Researcher: A methionine sits on a loop among aspartates at this site. The target is a Legionellaceae response regulator with a CheY-like receiver domain and an HTH DNA-binding domain, though this sequence may cover just one domain: MPKSRPPIEILVVDDDEIDVMHVERELFKLNLPIQFQTAHDGVEALTKLTAKRNNQPIIPPKIIVLDLMMPKMNGLEFLKALRKQTQLTGVSIFVLTTSNNEKDKCAIEAYKVDGYFVKDTQFQEFIHTCKNVLTLITRSN

The starting minibinder has 82 residues: SLPKRIALAIVYIIAVYLRNKRNEIRYPLKEIQAKIKAKKEAGKEASDEDKAEDARIEKELAPVEGAQIIAENLYLKIYHSL

Here is the predicted structure of the unmutated complex.
Amino acid sequence: MPKSRPPIEILVVDDDEIDVMHVERELFKLNLPIQFQTAHDGVEALTKLTAKRNNQPIIPPKIIVLDLMMPKMNGLEFLKALRKQTQLTGVSIFVLTTSNNEKDKCAIEAYKVDGYFVKDTQFQEFIHTCKNVLTLITRSN
Amino acid sequence: SLPKRIALAIVYIIAVYLRNKRNEIRYPLKEIQAKIKAKKEAGKEASDEDKAEDARIEKELAPVEGAQIIAENLYLKIYHSL
Repeated sequence: MPKSRPPIEILVVDDDEIDVMHVERELFKLNLPIQFQTAHDGVEALTKLTAKRNNQPIIPPKIIVLDLMMPKMNGLEFLKALRKQTQLTGVSIFVLTTSNNEKDKCAIEAYKVDGYFVKDTQFQEFIHTCKNVLTLITRSN
Repeated sequence: SLPKRIALAIVYIIAVYLRNKRNEIRYPLKEIQAKIKAKKEAGKEASDEDKAEDARIEKELAPVEGAQIIAENLYLKIYHSL
């Protein structure tokens, strides 16, 4: 019998530790084979996504959960920098942020994001969408 | 214990409130800092008005960020004691 497949990597990019814990806790409740990496700004996130170890590429996450309101490199700056990277095929990017501002929503339309969710009003919709994507990934293996 | 779970819920509510306040202040701060940065990259000096607005918003932000850090630390302390 094939043994357990490797966990699905999720990168959470958010400088608010309680919000990170909340996302991780609720996604763990789905009982799927997932594990998390955390970055607290866009610079740290980009470094994790472009890192190599001993000239071997790091396996990219399947999902990035991205906050827009971060210090140093904010989420829009991160998306702009990430779009210049061509190696991140098959990565779903979900924006989970406090901003319900239409200017921010329009700004991210130029980038390939797979959803925009407001933390305080759309968190359950975000979890449901993540469950659907994770279930599809699990099935395709 | 029930008292610790109640305290955790209260601190969580406070922390969410503070994060929302912080982000409300961060939005205009991001705007003024981008304007100042654009002038600096063009070899120009930011106006005194823009510098004053940046300083005013940073002064408004600092206590909210401080309170948020305290709330986060308290939340984590209570959470890990359960």

Modeller: Its first helix meets the target's Met69 and several aspartates, while its second lies against the target's Ile18 and Met21. All structures and effects here come from computation, not experiment. Each variant is built on the best design so far, the reference.

Researcher: Binder Tyr27, in the first helix, touches the target's Met69 and Asp104 and hydrogen-bonds to Asn101. How does tyrosine 27 to lysine stack up against the reference?

Modeller: Far behind on predicted binding, with no reliable pose. Lysine may lack the flat surface needed against Met69.

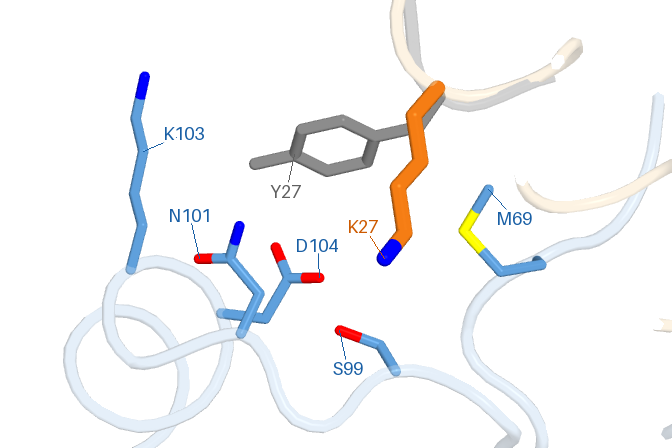
Tyrosine 27 to lysine near Met69 and Asp104, with the old side chain gray, the new orange and target residues blue. Here and below, any dashes link polar atoms that lie close in one sampled model; only those that persist from model to model count as bonds in the text.

Researcher: Binder Ala52, in the second helix, makes no lasting contact. Does alanine 52 to lysine improve, impair or maintain predicted binding?

Modeller: It likely maintains it. Lysine doesn't engage the target either, presumably being too distant.

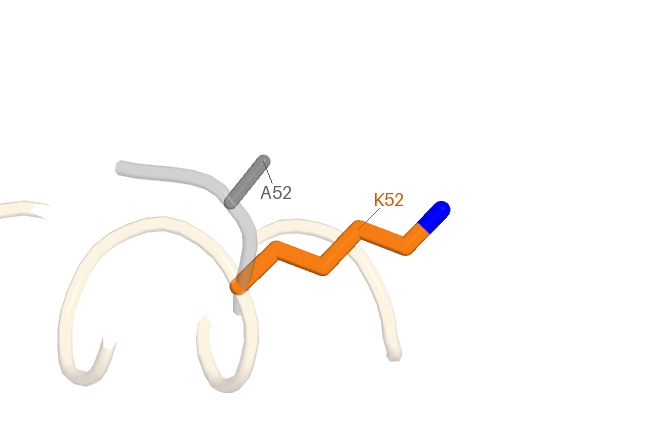
Alanine 52 to lysine, with no target residue nearby.

Researcher: Binder Arg26 pairs with target Asp15 and hydrogen-bonds to Met69's backbone; binder Glu72 touches Ile18 near Asp16. How is binding affected by arginine 26 to methionine with glutamate 72 to lysine?

Modeller: Negatively, in the prediction, and the placement is uncertain. Methionine cannot replace arginine's polar bonds, a plausible cause, though either substitution could contribute.

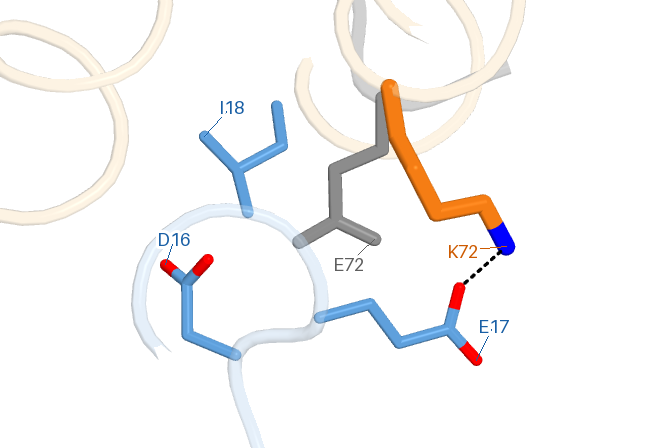
Glutamate 72 to lysine beside target Asp16, Glu17 and Ile18.

Researcher: Binder Gln68 hydrogen-bonds to target Asp16, which Glu72 also approaches. How does glutamine 68 to histidine with glutamate 72 to aspartate compare?

Modeller: Roughly level in modelled binding. Histidine keeps the bond and rests against Asp16; aspartate still touches Ile18 and faces a like charge. Binder Tyr12 gains target His22, and binder Glu65 nears Asp15. The chemistry seems largely conserved.

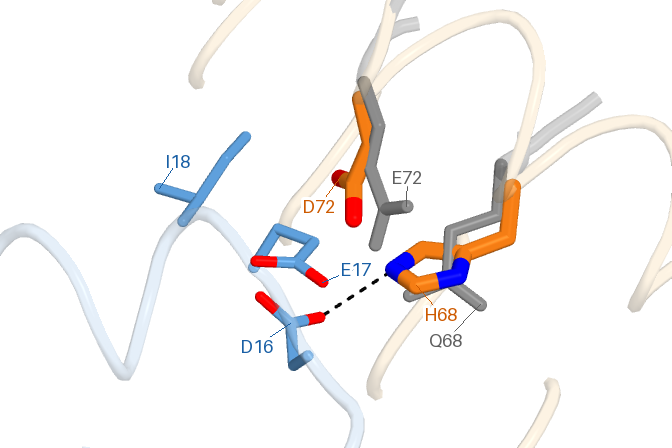
Glutamine 68 to histidine and glutamate 72 to aspartate near target Asp16 and Ile18.

Researcher: Binder Asn23 hydrogen-bonds to target Thr98 and, like Tyr27, touches Met69. What is your estimate for asparagine 23 to aspartate with tyrosine 27 to arginine?

Modeller: Predicted binding improves greatly, making this the reference. Arg27 keeps Met69 and Asn101, hydrogen-bonds to Ser99 and forms a salt bridge with Asp104. Asp23 holds Met69 and Thr98 despite nearby target Asp67. Binder Tyr12 and Arg19 also gain packing. Arginine's flat, charged tip may suit this acidic edge, but neither substitution is isolated.

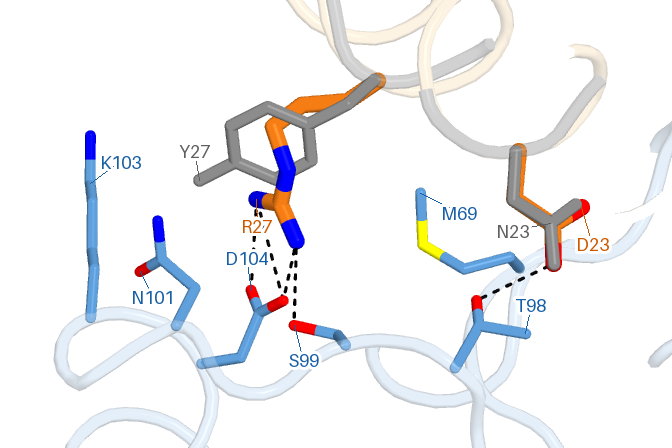
Asparagine 23 to aspartate and tyrosine 27 to arginine near target Met69, Thr98 and Asp104.

Researcher: Binder Arg22 forms a salt bridge with target Asp15. How does arginine 22 to histidine affect binding?

Modeller: Very negatively, by prediction, leaving no dependable pose. Shorter and mostly neutral, histidine probably cannot sustain the bridge.

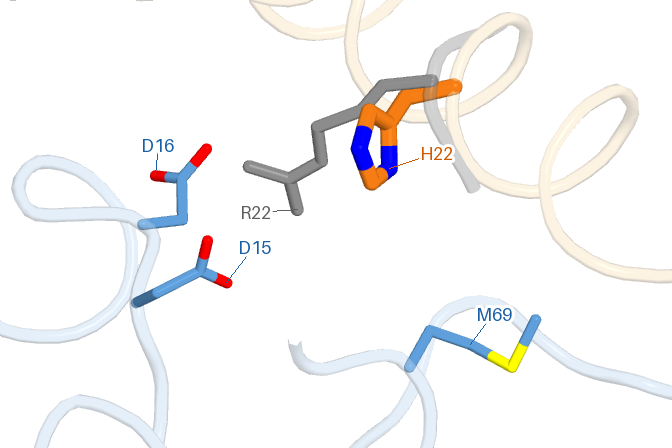
Arginine 22 to histidine beside target Asp15, Asp16 and Met69.

Researcher: Binder Val16 grazes target Asp120. Where does valine 16 to isoleucine stand against the reference?

Modeller: About level in computed binding. Isoleucine brushes Asp19 and Asp120, and binder Tyr75 loses a hydrogen bond to target His22. The added carbon apparently buries too little to matter.

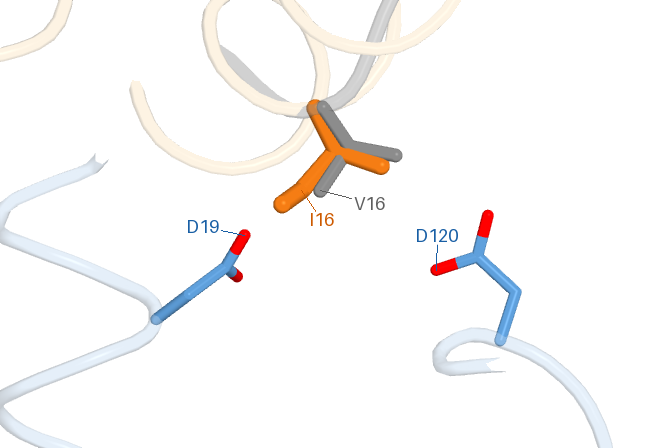
Valine 16 to isoleucine near target Asp19 and Asp120.

Researcher: Binder Arg19 bridges target Asp19 and Asp120, while Arg27 pairs with Asp104. Would arginine 19 to serine with arginine 27 to methionine improve, impair or maintain binding?

Modeller: It is expected to impair it severely, and no convincing complex emerges. Removing salt bridges at two acidic patches is the likely reason, with each share unknown.

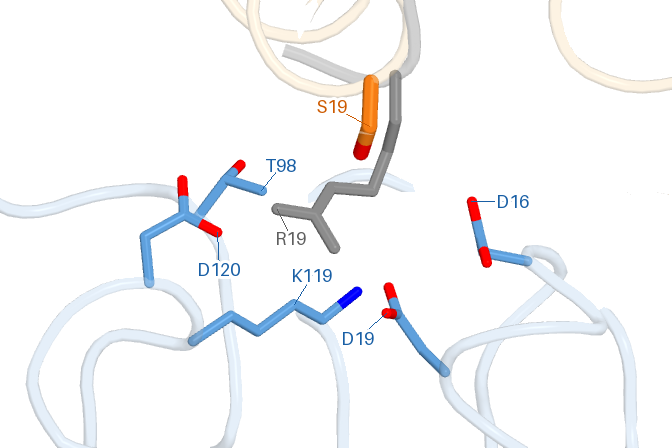
Arginine 19 to serine near target Asp19, Thr98 and Asp120.

Researcher: Binder Arg22 and Arg26 share target Asp15. How is binding affected by arginine 22 to leucine with arginine 26 to tyrosine?

Modeller: The predicted effect is strongly negative, with the pose unresolved. Two neutral side chains presumably leave Asp15 without a charged partner.

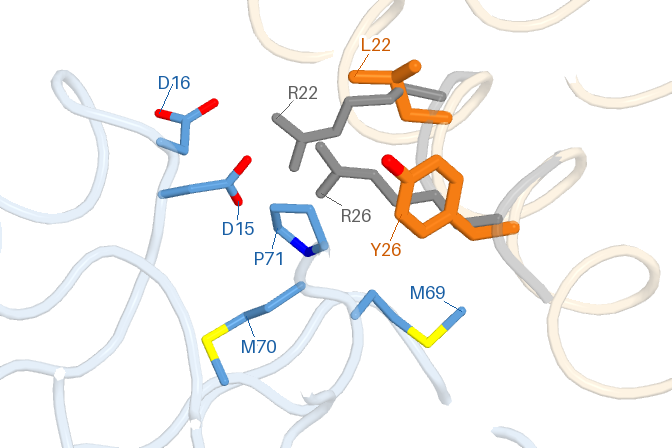
Arginine 22 to leucine and arginine 26 to tyrosine near target Asp15 and Met69.

Researcher: Binder Tyr12 lies against target Ile18 and His22. Glu72 touches Glu17 and Ile18, hydrogen-bonding to Glu17's backbone. How does tyrosine 12 to asparagine with glutamate 72 to arginine stack up?

Modeller: Behind on predicted binding. Asn12 only skims its neighbours, Arg72 keeps the packing without the hydrogen bond, and binder Arg19 loses some packing. Those losses may outweigh relieving the repulsion from target Asp16.

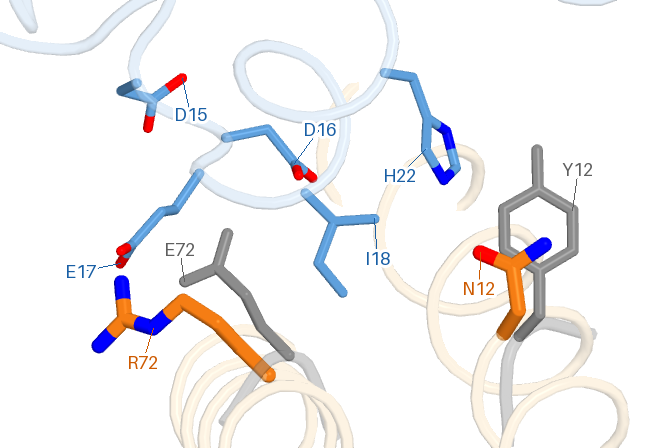
Tyrosine 12 to asparagine and glutamate 72 to arginine near target Glu17, Ile18 and His22.

Researcher: What do you estimate for arginine 22 to lysine, at target Asp15, with glutamate 72 to tryptophan, at target Glu17 and Ile18?

Modeller: Modelled binding is badly impaired, with no trustworthy placement. Lysine keeps the charge, so arginine's reach and shape may matter, or tryptophan may be too bulky.

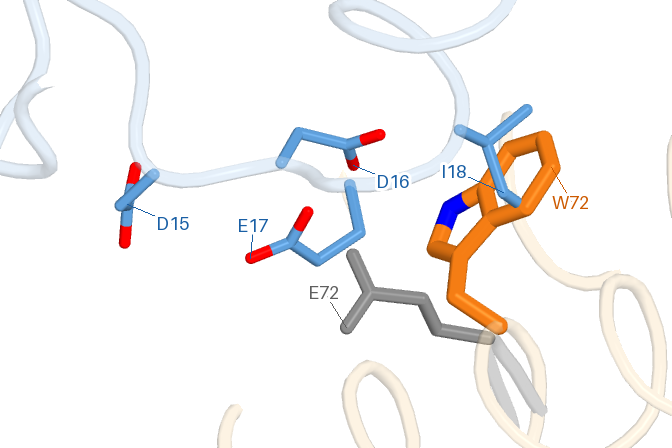
Glutamate 72 to tryptophan beside target Asp16, Glu17 and Ile18.

Researcher: How does binding respond to arginine 26 to phenylalanine, at target Asp15 and Met69, with glutamate 72 to histidine, at Glu17 and Ile18?

Modeller: Very negatively in the model, which settles on no pose. Phenylalanine offers neither salt bridge nor backbone bond, probably a cost, although histidine could contribute.

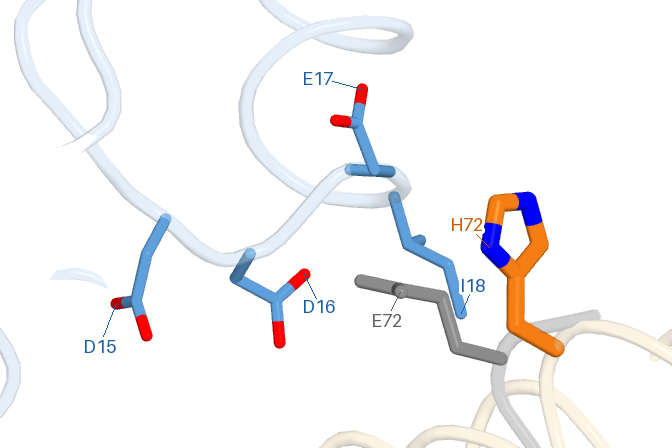
Glutamate 72 to histidine near target Asp16, Glu17 and Ile18.

Researcher: Binder Tyr79, late in the second helix, rests on target Met21. How does tyrosine 79 to methionine compare with the reference?

Modeller: Far behind in predicted binding, without a reliable pose. Methionine could also make a nonpolar contact, so the contacts don't explain this drop.

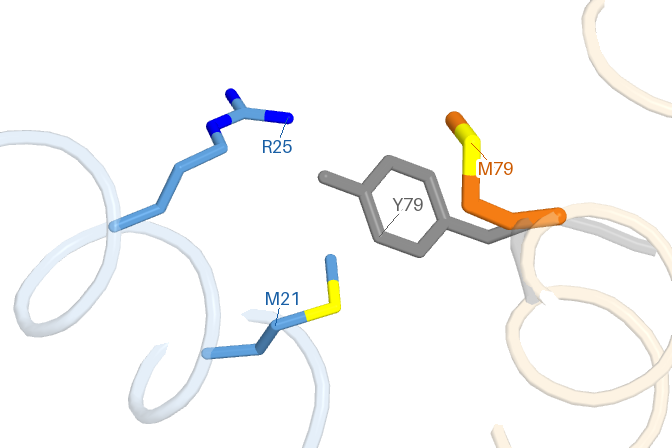
Tyrosine 79 to methionine beside target Met21 and Arg25.

Researcher: Binder Lys30, in the first helix, pairs with target Glu77 and hydrogen-bonds to the backbone of target Lys72. Does lysine 30 to phenylalanine improve, impair or maintain binding?

Modeller: It is predicted to improve it, and becomes the reference. Phe30 settles against target Met69 and Asn74, while binder Arg27 loses its Ser99 bond. Covering methionine with a ring may be worth more than polar bonds that compete with water.

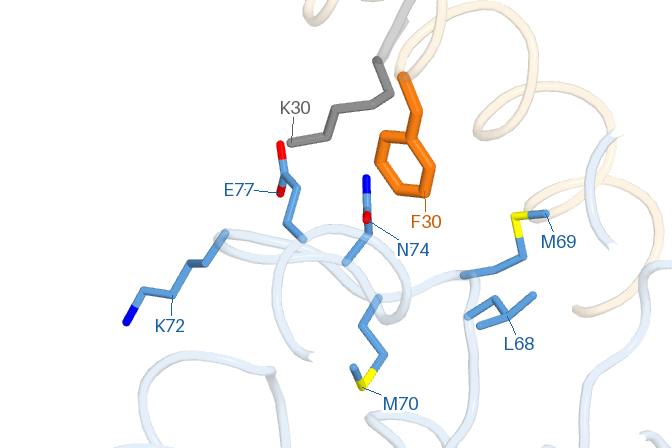
Lysine 30 to phenylalanine near target Met69, Asn74 and Glu77.

Researcher: Binder Ala15 just reaches target Ile18, and Tyr79 meets Met21. How is binding affected by alanine 15 to glutamate with tyrosine 79 to valine?

Modeller: Hardly at all, by prediction, so the reference stays. Glu15 contacts Ile18 but approaches the like-charged Asp16, Val79 grazes Arg25, and binder Arg27 regains Ser99. Gains may offset losses; tyrosine at 79 is evidently not always required.

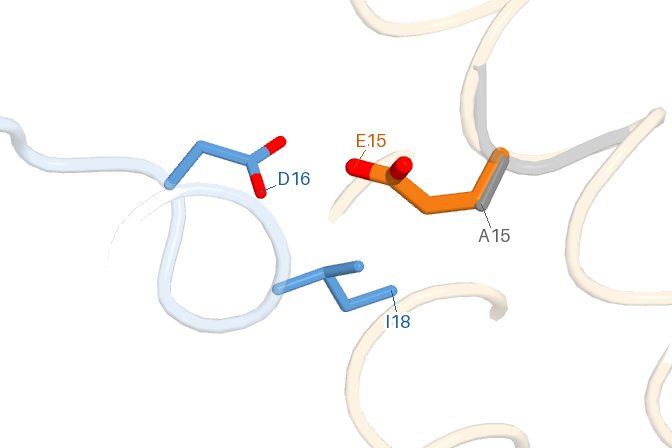
Alanine 15 to glutamate beside target Asp16 and Ile18.

Researcher: Binder Arg19 holds target Asp19 and Asp120, and Arg22 holds Asp15. Where does arginine 19 to leucine with arginine 22 to tyrosine rank?

Modeller: Far behind on computed binding, with no clear docking. Those aspartates probably need the positive charges that both substitutions remove.

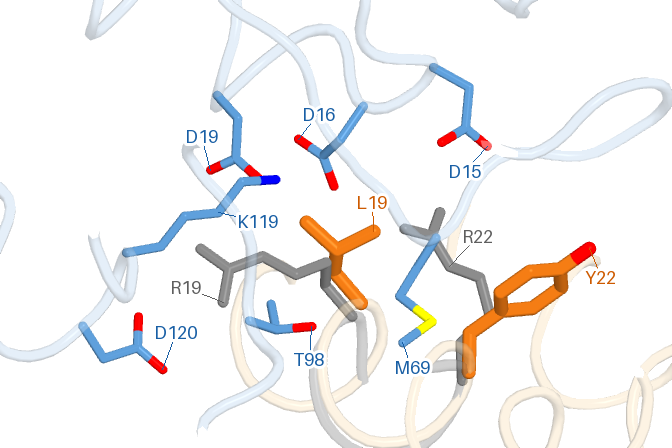
Arginine 19 to leucine and arginine 22 to tyrosine near target Asp15, Asp19 and Asp120.

Researcher: Binder Arg26 links target Asp15 and the Met69 backbone. What is your estimate for arginine 26 to tryptophan?

Modeller: It greatly impairs predicted binding, and the pose is uncertain. As a lone substitution, it suggests that a large ring cannot replace arginine's charge and bonding geometry here.

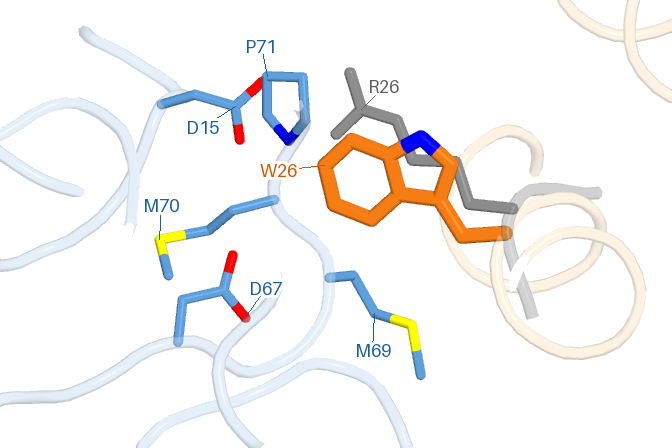
Arginine 26 to tryptophan near target Asp15, Met69 and Pro71.

Researcher: Binder Arg22 pairs with target Asp15, and Leu76 touches Met21. How does arginine 22 to alanine with leucine 76 to phenylalanine affect binding?

Modeller: Very negatively, as modelled, with no credible pose. The lost bridge may suffice, as in the other variants at 22, so phenylalanine's own effect is unknown.

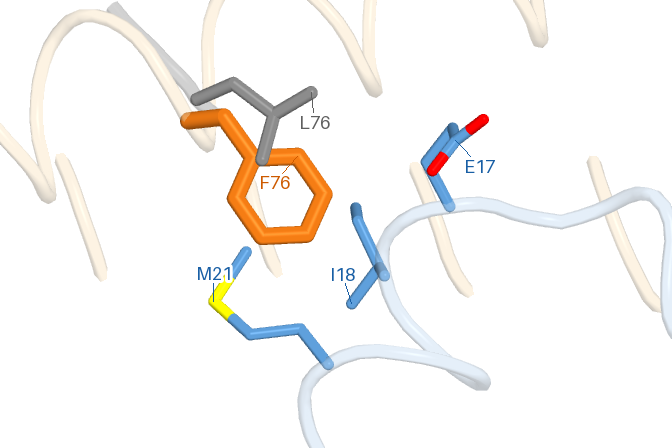
Leucine 76 to phenylalanine beside target Glu17, Ile18 and Met21.

Researcher: Which design ranks best overall?

Modeller: The one carrying asparagine 23 to aspartate, tyrosine 27 to arginine and lysine 30 to phenylalanine. Its interface is confidently modelled, and its predicted binding is far ahead of the start: SLPKRIALAIVYIIAVYLRNKRDEIRRPLFEIQAKIKAKKEAGKEASDEDKAEDARIEKELAPVEGAQIIAENLYLKIYHSL

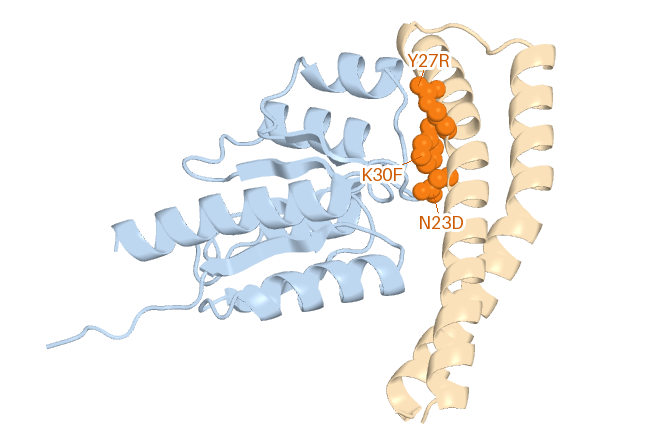
The final complex, with the target pale blue, the binder pale orange and side chains differing from the start as orange spheres.

Researcher: What does this target want from a binder?

Modeller: The predictions favor a helix of arginines facing the target's aspartates: Arg22 and Arg26 at Asp15, Arg19 at Asp19 and Asp120, and Arg27 at Asp104. Single substitutions support 22 and 26, whereas the case for Arg19, Arg27 and Asp23, which bonds to target Thr98, rests on paired changes. They also favor nonpolar cover, with binder Phe30 on target Met69, and binder Tyr12, Tyr75, Leu76 and Tyr79 over Ile18 and Met21.

They argue against neutral replacements for those arginines, lysine at 27 and methionine at 79. No variant altering binder Glu72 comes out ahead, although none changes it alone, so a nearby like charge is not reason enough to replace a residue.